Antibody variants against protein P78833

How does an antibody grip a surface made largely of loops and crowded with polar groups? The site on the target, the protein with UniProt accession P78833, combines an N-terminal segment, a helix bearing glutamates, and nearby loops and strands where charged residues mix with a few nonpolar ones. A binder has to cover the available carbon surface while finding partners for the polar groups it takes away from water.

The target sequence is: MSFPASTHVYIAKIIGKKGEGDKILDLLSKVNEHVLKSEPFTKTYYFARDAKNPDYIFGLELYDSKEVLENSHKTSNPFLAFANYLTSTHAPLAEPLQLLNFKVVDGHLDKDNLGPDAKDYVLYTEYTGDSATLKQQLTVNPKADTSLIIHSLDDPSLYAVVTRYSKSGIEPGPAEISGATSVSQQVIYSGVGFLNRP

The starting binder is an antibody Fv with these chains: VH: QVQLQQWGAGLLKPSETLSLTCAVYGGSFSDYFWSWIRQPPGKGLEWIGEIYHSGMTDYNPSLQSRVTISVETSKNQFSLKLSSVTAADTAVYYCAREVFDFGYLDYWGRGTLVTVSS VL: DIEMTQSPDSLAVSLGERATINCRSSQSVYYDDNNKNYLAWYQQNPGQPPKLLIYWASTRESGVPDRFSGSGSGTDFTLTISSLQAEDVAVYYCQQYHTYPWTFGQGTKVEIK

Co-folded model of the target and the binder:
């Protein structure tokens, strides 16, 4: 699938206090329902748990543009209800919310939606290094059902890769990239939402 | 009103480095991408590349090996360097504002003619 | 790269008459998800920088006279000047902004007949 150059990728890192993961995902499932019905310009809206910390919620969102995110999604009533919970006096977060802005470099999505009980996982890998070298070395995996290369708008040295396999038996090894000065990988599963709009 | 003011040396010898600067007045610097475009005399337009205030760049592959675009965010300025110039690099060079990150260009500088002697 | 081809290279039109400029892209610049065509038109008067006329194929930039209109979708686009004025003597360029690098048509020179 060919993405327009203005396609905006939003990565959310939501680190809840112990026991908050269930509530955070429940609220996000309601936001997802609204997105599916009322926000047709949202290509991806997927939130899931970190494999090591069930209260750490990873979000992957794709919009037609940063304008759609800022002027449409962030003004919706279900999103505002979710945002109000996160900033309420209940203080459900263990760490400040991290929201990262990216552009799509290359890749593809599939039609499979990952439900809360899905057995396959999503790998999110961050690479930091020389921007031109990373751009040259990072390649789409055509065997993956989802393979997405994204570049940070906020930090030119930061790239990320999102990979998913819906079929068991294919495991991506560590992404060894000579141009990277640091690599961070996160395994994510058991989420709500969609990776490609059904 | 947004205004783009550009300057730099207009006459170069082969193998020198082209260096131009563009200053942005009357608007947000951080909300937009900023582009360089060139036009050889009597010819069409070629997009050179763009930069975001964070330093994120994208370059035309045809020029990528020789081009560097940089920002001085504290001054609302961005700059173009094009190394190893030849007579083929003779052109009017424009800076322009890209509307957010969409790709079309709504404000343009007045242009700087750069001539590379043969 | 998406190649942009304009036709004709030049045309002469009488004052008050209609001018029509065509632009074709080598690949579609239409995106189904938002129903937008990633195409712009620019006017360049002699000795001046280009000026944005039309974006999203058919949306006029603020301050552009009603006589300018854009149409088309996918790979085929048209700029129409419904009643040519003396100040419309210029070179016109189409541009795609769907896929890097941004590319322009070769230009169409409009003259008074």
């Amino acid at each position: 699938m060919s993405f327009p150059a203005s396609t905006h990728v939003y990565i959310a890192k939501i680190i809840g206090k112990k026991g908050e993961g269930d509530k955070i995902l429940d609220l996000l499932s309601k936001v997802n329902e609204h997105v599916l019905k009322s926000e047709p310009f949202t290509k991806t809206y997927y939130f899931a748990r970190d494999a090591k910390n069930p209260d750490y919620i990873f979000g992957l969102e794709l919009y037609d543009s940063k304008e759609v995110l800022e002027n449409s999604h962030k003004t919706s009533n279900p999103f505002l209800a979710f945002a109000n919970y996160l900033t309420s006096t209940h203080a459900p977060l263990a760490e400040p919310l991290q929201l990262l802005n990216f552009k799509v470099v290359d890749g593809h999505l599939d039609k499979d939606n990952l439900g809360p009980d899905a057995k396959d996982y999503v790998l999110y890998t961050e690479y930091t290094g020389d921007s031109a070298t990373l751009k040259q070395q990072l390649t789409v995996n055509p065997k993956a059902d989802t393979s997405l290369i994204i570049h940070s708008l906020d930090d030119p040295s930061l790239y990320a890769v999102v990979t998913r396999y819906s079929k068991s038996g294919i495991e991506p090894g560590p992404a060894e990239i000579s141009g990277a000065t640091s690599v961070s990988q996160q395994v994510i599963y058991s989420g709500v939402g969609f990776l490609n709009r059904p | 009103q947004v205004q783009l003011q550009q300057w730099g040396a207009g006459l170069l010898k082969p193998s020198e480095t082209l260096s131009l600067t563009c200053a942005v007045y009357g608007g947000s610097f951080s909300d937009y991408f900023w582009s360089w475009i060139r036009q050889p005399p009597g010819k069409g337009l070629e997009w050179i590349g763009e930069i975001y205030h964070s330093g994120m760049t994208d370059y035309n592959p045809s020029l990528q090996s020789r081009v560097t675009i940089s920002v001085e965010t504290s001054k609302n300025q961005f700059s173009l360097k094009l190394s190893s110039v030849t007579a083929a690099d003779t052109a009017v060079y424009y800076c322009a504002r890209e509307v957010f990150d969409f790709g079309y260009l709504d404000y343009w500088g007045r242009g700087t003619l750069v001539t590379v002697s043969s | 790269d998406i190649e942009m081809t304009q036709s004709p290279d030049s045309l002469a039109v009488s004052l008050g008459e209609r001018a029509t400029i065509n632009c074709r892209s080598s690949q579609s610049v239409y995106y189904d998800d938002n129903n937008k065509n990633y195409l712009a038109w620019y006017q360049q008067n002699p000795g001046q920088p280009p000026k944005l006329l039309i974006y999203w194929a058919s949306t006029r930039e603020s301050g552009v006279p009603d006589r300018f209109s854009g149409s088309g979708s996918g790979t085929d686009f048209t700029l129409t000047i419904s009643s040519l004025q003396a100040e419309d003597v210029a070179v016109y360029y189409c541009q795609q902004y769907h896929t890097y690098p941004w590319t322009f048509g070769q230009g169409t020179k409009v003259e008074i007949k």

All structures and binding effects here are predictions from computed interfaces, and none is measured. Binder residues carry H: for the heavy chain or L: for the light chain, target residues carry no prefix, and numbering is sequential along each chain, not by an antibody scheme. Each variant is made from and compared with the reference, the best design so far, which is initially the starting Fv.

Do phenylalanine in place of H:Gly55 and glutamine in place of both H:Asp101 and H:Phe102 make the binder stick better in the model? No, predicted binding is far worse, and no reliable pose emerges. In the reference, H:Gly55 in CDR-H2 only grazes Pro156, while in CDR-H3, H:Asp101 brushes Ser6, Lys66 and Lys103 and H:Phe102 rests against Ser65 and Glu67. Replacing a flexible glycine, removing a charge or losing a ring could each be costly, and this variant cannot separate them.

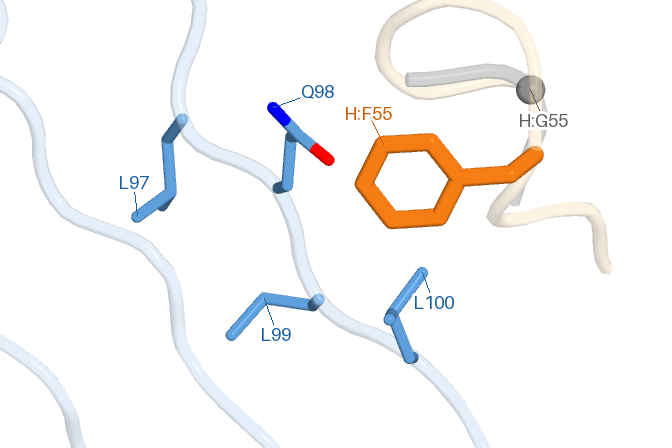
Phenylalanine in place of H:Gly55 is shown with the old binder laid onto the new pose, the old side chain in gray, the new one in orange and target residues Leu97 to Leu100 in blue. Here and below, any dashes link polar atoms that lie close in one sampled model; the text counts only contacts that most of the models share.

Do threonine in place of H:Phe100 and aspartate in place of L:Tyr31 bring stronger predicted binding than the reference has? No, computed binding weakens greatly. The original rings lie against the target, H:Phe100 of CDR-H3 on Glu67 and L:Tyr31 of CDR-L1 on Pro4. Small polar replacements plausibly give up that packing, although the variant's placement is too uncertain to show it.

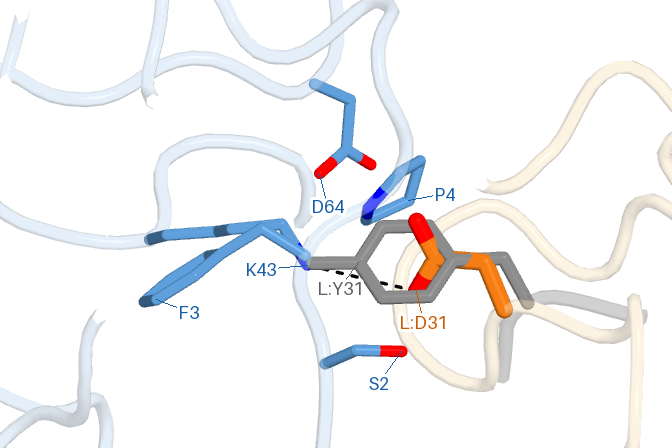
Aspartate in place of L:Tyr31 is shown with target residues Ser2, Phe3, Pro4, Lys43 and Asp64.

How does predicted binding shift, if at all, with tyrosine in place of H:Phe100 and glutamine in place of H:Asp101? It shifts far downward, leaving no trustworthy model of the contacts. Tyrosine adds a hydroxyl to the ring beside Glu67, and glutamine lengthens and neutralizes an acid near two target lysines. The same glutamine appears in the first variant, which casts suspicion on it without isolating it.

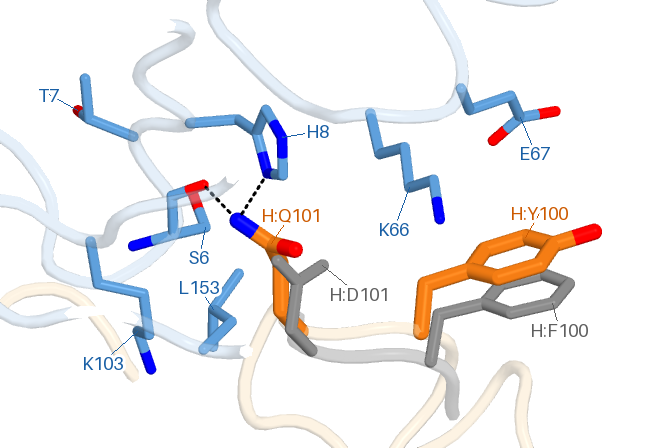
Tyrosine in place of H:Phe100 and glutamine in place of H:Asp101 appear with target residues including Lys66, Glu67 and Lys103.

Could tryptophan in place of H:Phe100, leucine in place of L:Tyr30 and serine in place of L:Asp32 give a tighter modelled hold? Yes, the predicted hold is tighter, and this variant becomes the reference with all three mutations. Where phenylalanine meets only Glu67, tryptophan also reaches Glu70, about a helical turn away. Its broader ring may cover more of the glutamates' carbon stems. Neither CDR-L1 position keeps a steady target contact before or after, so tryptophan is the likeliest contributor, though that remains an inference. The gain comes despite the loss of a salt bridge between H:Asp58 and Lys135.

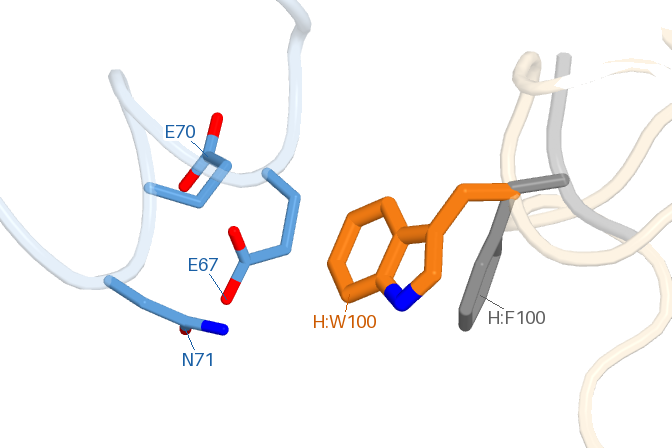
Tryptophan in place of H:Phe100 is shown with target residues Glu67, Glu70 and Asn71.

Is isoleucine in place of L:Trp102 expected to make the binder stick better? No, it makes predicted binding much worse, and the binder has no dependable placement. This CDR-L3 tryptophan sits against Ala5 in the reference. Isoleucine is also hydrophobic, so this single mutation suggests that the size or flat shape of the ring matters, perhaps also for supporting neighboring binder loops.

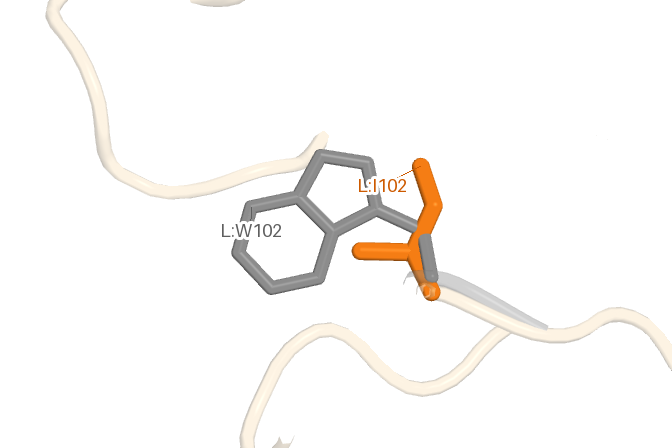
Isoleucine in place of L:Trp102 is shown with the old binder laid onto the new pose and no target residue close enough to draw.

Do asparagine in place of H:Ser54, phenylalanine in place of H:Trp100 and tyrosine in place of L:Leu30 strengthen computed binding? No, it weakens sharply, and the new contacts cannot be read with confidence. In the reference, H:Ser54 of CDR-H2 hydrogen-bonds to the Leu153 backbone and touches Asp154, an arrangement that the longer asparagine may not fit. The other two mutations restore starting residues and remove the tryptophan that reaches Glu70, so asparagine cannot take the blame alone.

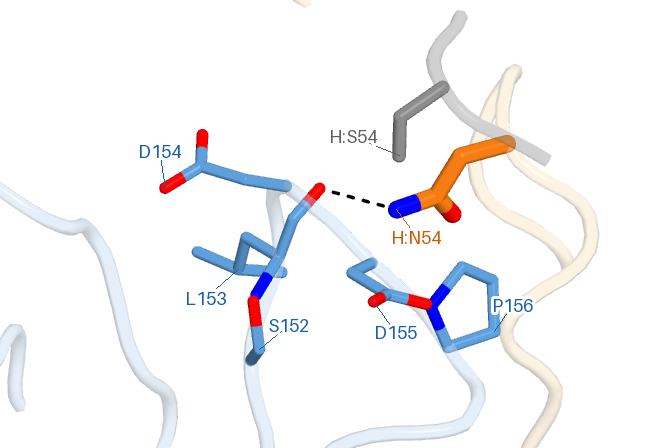
Asparagine in place of H:Ser54 is shown with target residues Ser152 to Pro156.

What happens to predicted binding with phenylalanine in place of both H:Tyr52 and H:Trp100, plus tyrosine in place of L:Leu30? It drops steeply, with no convincing pose. H:Tyr52 in CDR-H2 leans on Leu153, and phenylalanine keeps the ring while deleting only the hydroxyl. That contact offers no clear explanation, and the two accompanying reversions may account for some or all of the loss.

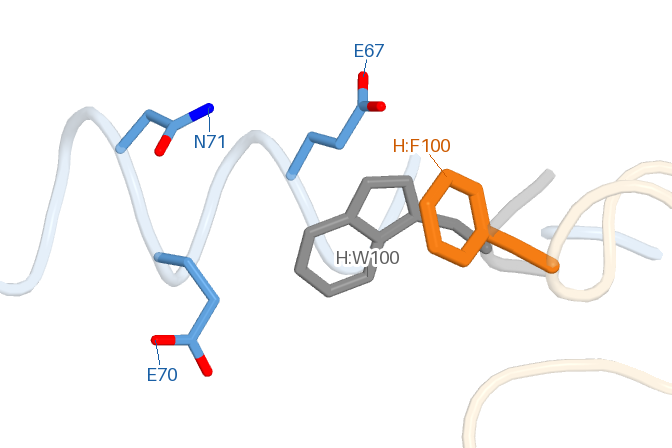
Phenylalanine in place of H:Trp100 is shown with target residues Glu67, Glu70 and Asn71.

Could asparagine in place of H:Asp101, with phenylalanine in place of H:Trp100 and tyrosine in place of L:Leu30, tighten the modelled hold? No, the predicted hold is far looser and the pose is uncertain. The aspartate lightly touches Ser6, His8, Ser65, Lys66 and Lys103. Asparagine has nearly the same size but no charge, so weaker attraction to the lysines is plausible, though the reversions again cloud the comparison.

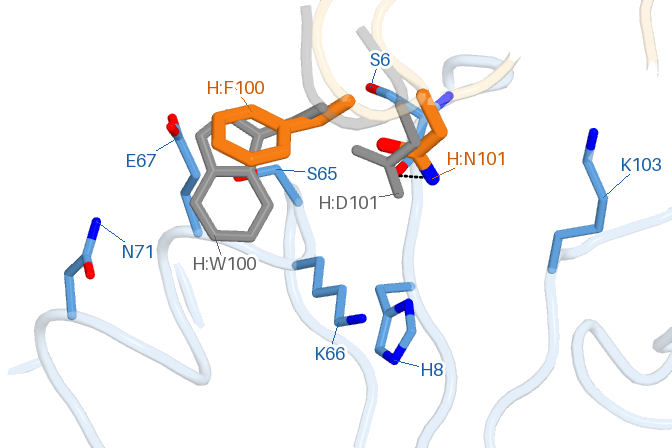
Asparagine in place of H:Asp101 and phenylalanine in place of H:Trp100 appear with target residues including Ser65, Lys66, Glu67 and Lys103.

Do tryptophan in place of H:Tyr52, phenylalanine in place of H:Trp100 and tyrosine in place of L:Leu30 help the binder stick in the model? No, predicted binding is far worse, without a settled interface. A bulkier ring might crowd Leu153. However, every variant carrying this pair of reversions fares badly whatever its third mutation, which points toward a shared cause such as losing H:Trp100 from the helix.

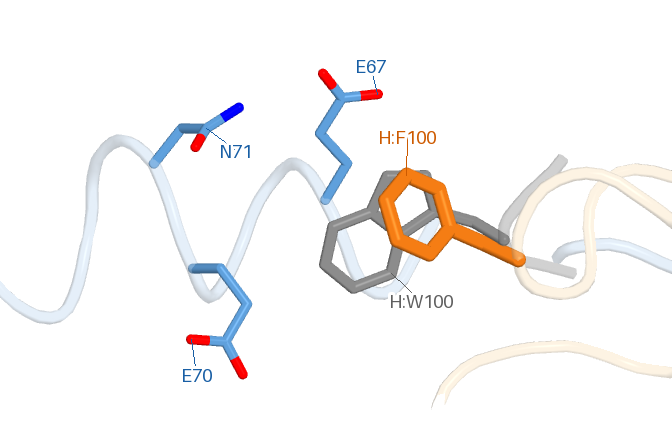
Target residues Glu67, Glu70 and Asn71 are drawn with phenylalanine in place of H:Trp100.

Does arginine in place of L:His98 bring stronger predicted binding than the reference has? Yes, computed binding is stronger, and the arginine is carried forward. Like histidine, it lies against Pro4 from CDR-L3 and keeps a backbone-to-backbone hydrogen bond with Ala5. It also adds hydrogen bonds to the backbone of Ser2 and Phe3. A long side chain tipped with donors appears well suited to the carbonyl oxygens of this N-terminal segment.

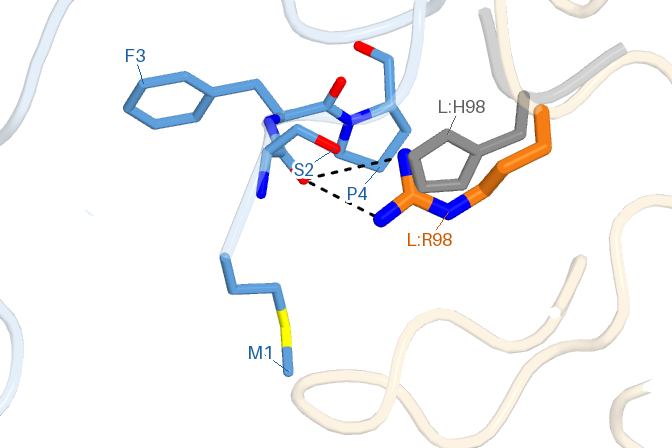
Arginine in place of L:His98 is shown with target residues Met1 to Pro4.

How, if at all, does predicted binding move with tryptophan in place of H:Phe102? It moves far upward, making this variant the reference. Phenylalanine rests on Ser65 and Glu67, whereas tryptophan fits against Ser6, Asp64, Ser65 and Val68 and hydrogen-bonds to Glu67. Indole offers both a wider face and an NH donor, which probably explains its advantage in this partly polar spot. Next door, H:Asp101 gains a hydrogen bond to Ser65 and closer contact with Ser65 and Lys66, while L:Asp33 loses its packing against Lys43.

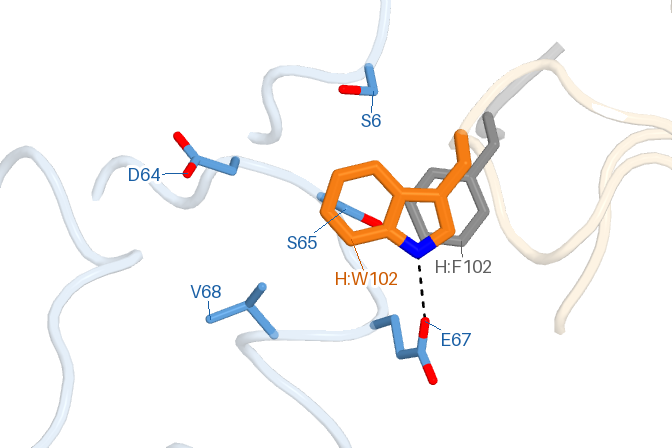
Tryptophan in place of H:Phe102 is shown with target residues Ser6, Asp64, Ser65, Glu67 and Val68.

Could valine in place of L:Tyr31 give a tighter computed hold? No, the predicted hold stays similar, and the reference keeps tyrosine. Valine still meets Pro4, suggesting that a smaller nonpolar group can serve here. L:Arg98 loses its hydrogen bonds to Ser2 and Phe3 with no clear penalty, so those bonds may not be the whole reason for arginine's earlier benefit.

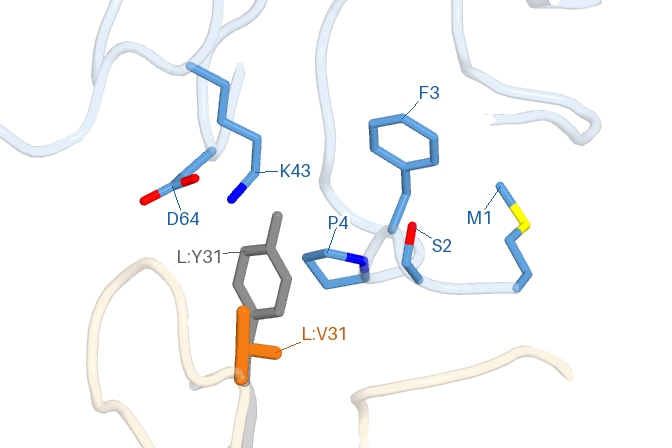
Valine in place of L:Tyr31 is shown with target residues Met1 to Pro4, Lys43 and Asp64.

Is arginine in place of L:Tyr100 expected to make the binder stick better? No, predicted binding stays roughly level, and the mutation is not kept. Both residues contact Ala5 from CDR-L3, and arginine adds a hydrogen bond to its backbone. H:Phe33 and H:Asp101 also gain packing against Lys103. The contacts do not explain why these additions bring no clear gain.

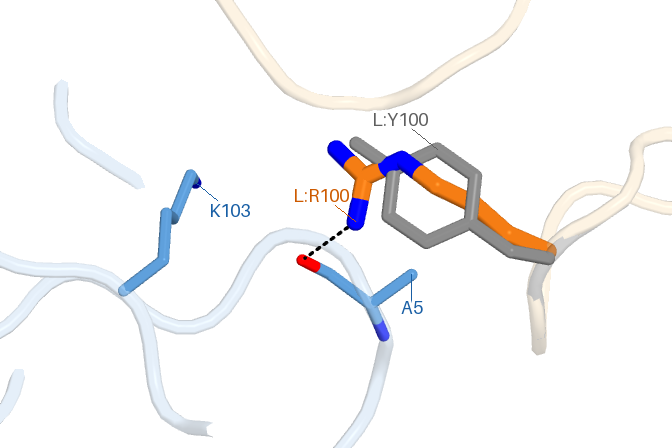
Arginine in place of L:Tyr100 is shown with target residues Ala5 and Lys103.

Do threonine in place of H:Asp101, histidine in place of H:Trp102 and tyrosine in place of L:Asn34 strengthen modelled binding? No, it weakens greatly, and no credible pose remains. In the reference, H:Asp101 forms a salt bridge with Lys103 and hydrogen-bonds to Ser65 and the Lys66 backbone, while L:Asn34 of CDR-L1 touches Phe41 and hydrogen-bonds to Asp64. Threonine lacks the charge, histidine shrinks the ring beside Val68, and tyrosine may be too long to pair with Asp64. Any of these could contribute.

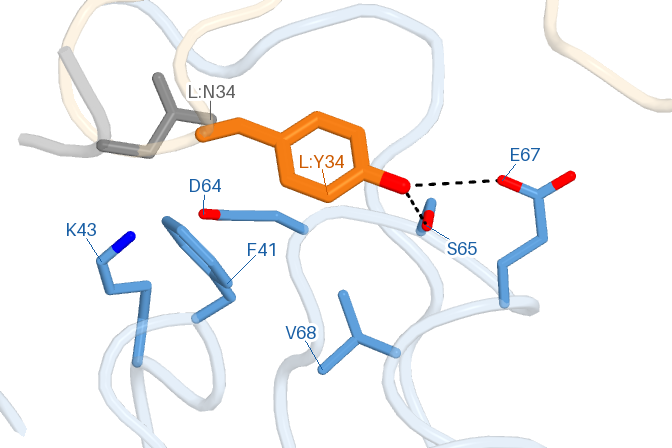
Tyrosine in place of L:Asn34 is shown with target residues including Phe41, Lys43 and Asp64.

The best design overall carries H:Trp100, H:Trp102, L:Leu30, L:Ser32 and L:Arg98. It is predicted to bind far better than the start, and its interface is modelled with confidence.

Its chains are: VH: QVQLQQWGAGLLKPSETLSLTCAVYGGSFSDYFWSWIRQPPGKGLEWIGEIYHSGMTDYNPSLQSRVTISVETSKNQFSLKLSSVTAADTAVYYCAREVWDWGYLDYWGRGTLVTVSS VL: DIEMTQSPDSLAVSLGERATINCRSSQSVLYSDNNKNYLAWYQQNPGQPPKLLIYWASTRESGVPDRFSGSGSGTDFTLTISSLQAEDVAVYYCQQYRTYPWTFGQGTKVEIK

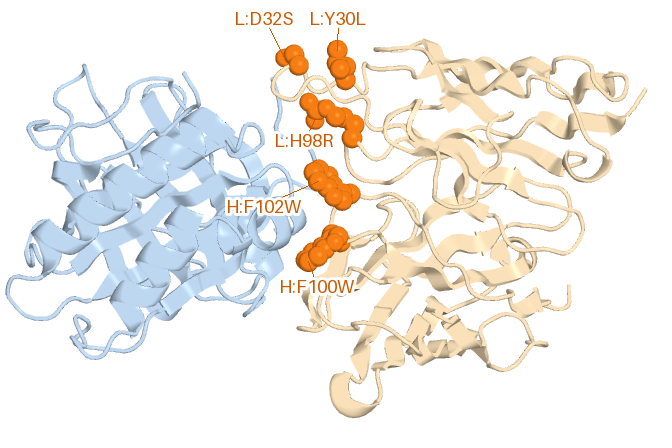
The whole final complex is shown with the target in pale blue, the binder in pale orange and the side chains that differ from the start as orange spheres.

The predictions favor broad aromatic side chains in CDR-H3 against the target's helix and adjoining loop. The clearest case is H:Trp102, which combines packing with a hydrogen bond to Glu67. H:Trp100 along Lys66, Glu67 and Glu70, and the acidic H:Asp101 facing Lys103, also appear favored, though only combined mutations test them. At the target's N terminus, the predictions favor a long hydrogen-bond donor, L:Arg98, and a large ring, L:Trp102. Around Leu153, H:Tyr52 and H:Met56 supply packing and the small H:Ser54 bonds to the backbone, while L:Asn34 gives Asp64 a polar partner.

Valine in place of L:Tyr31 and arginine in place of L:Tyr100 are each tolerated without predicted benefit. The predictions argue against trading the L:Trp102 ring for isoleucine and, less directly, against shrinking the CDR-H3 rings or neutralizing the aspartate between them.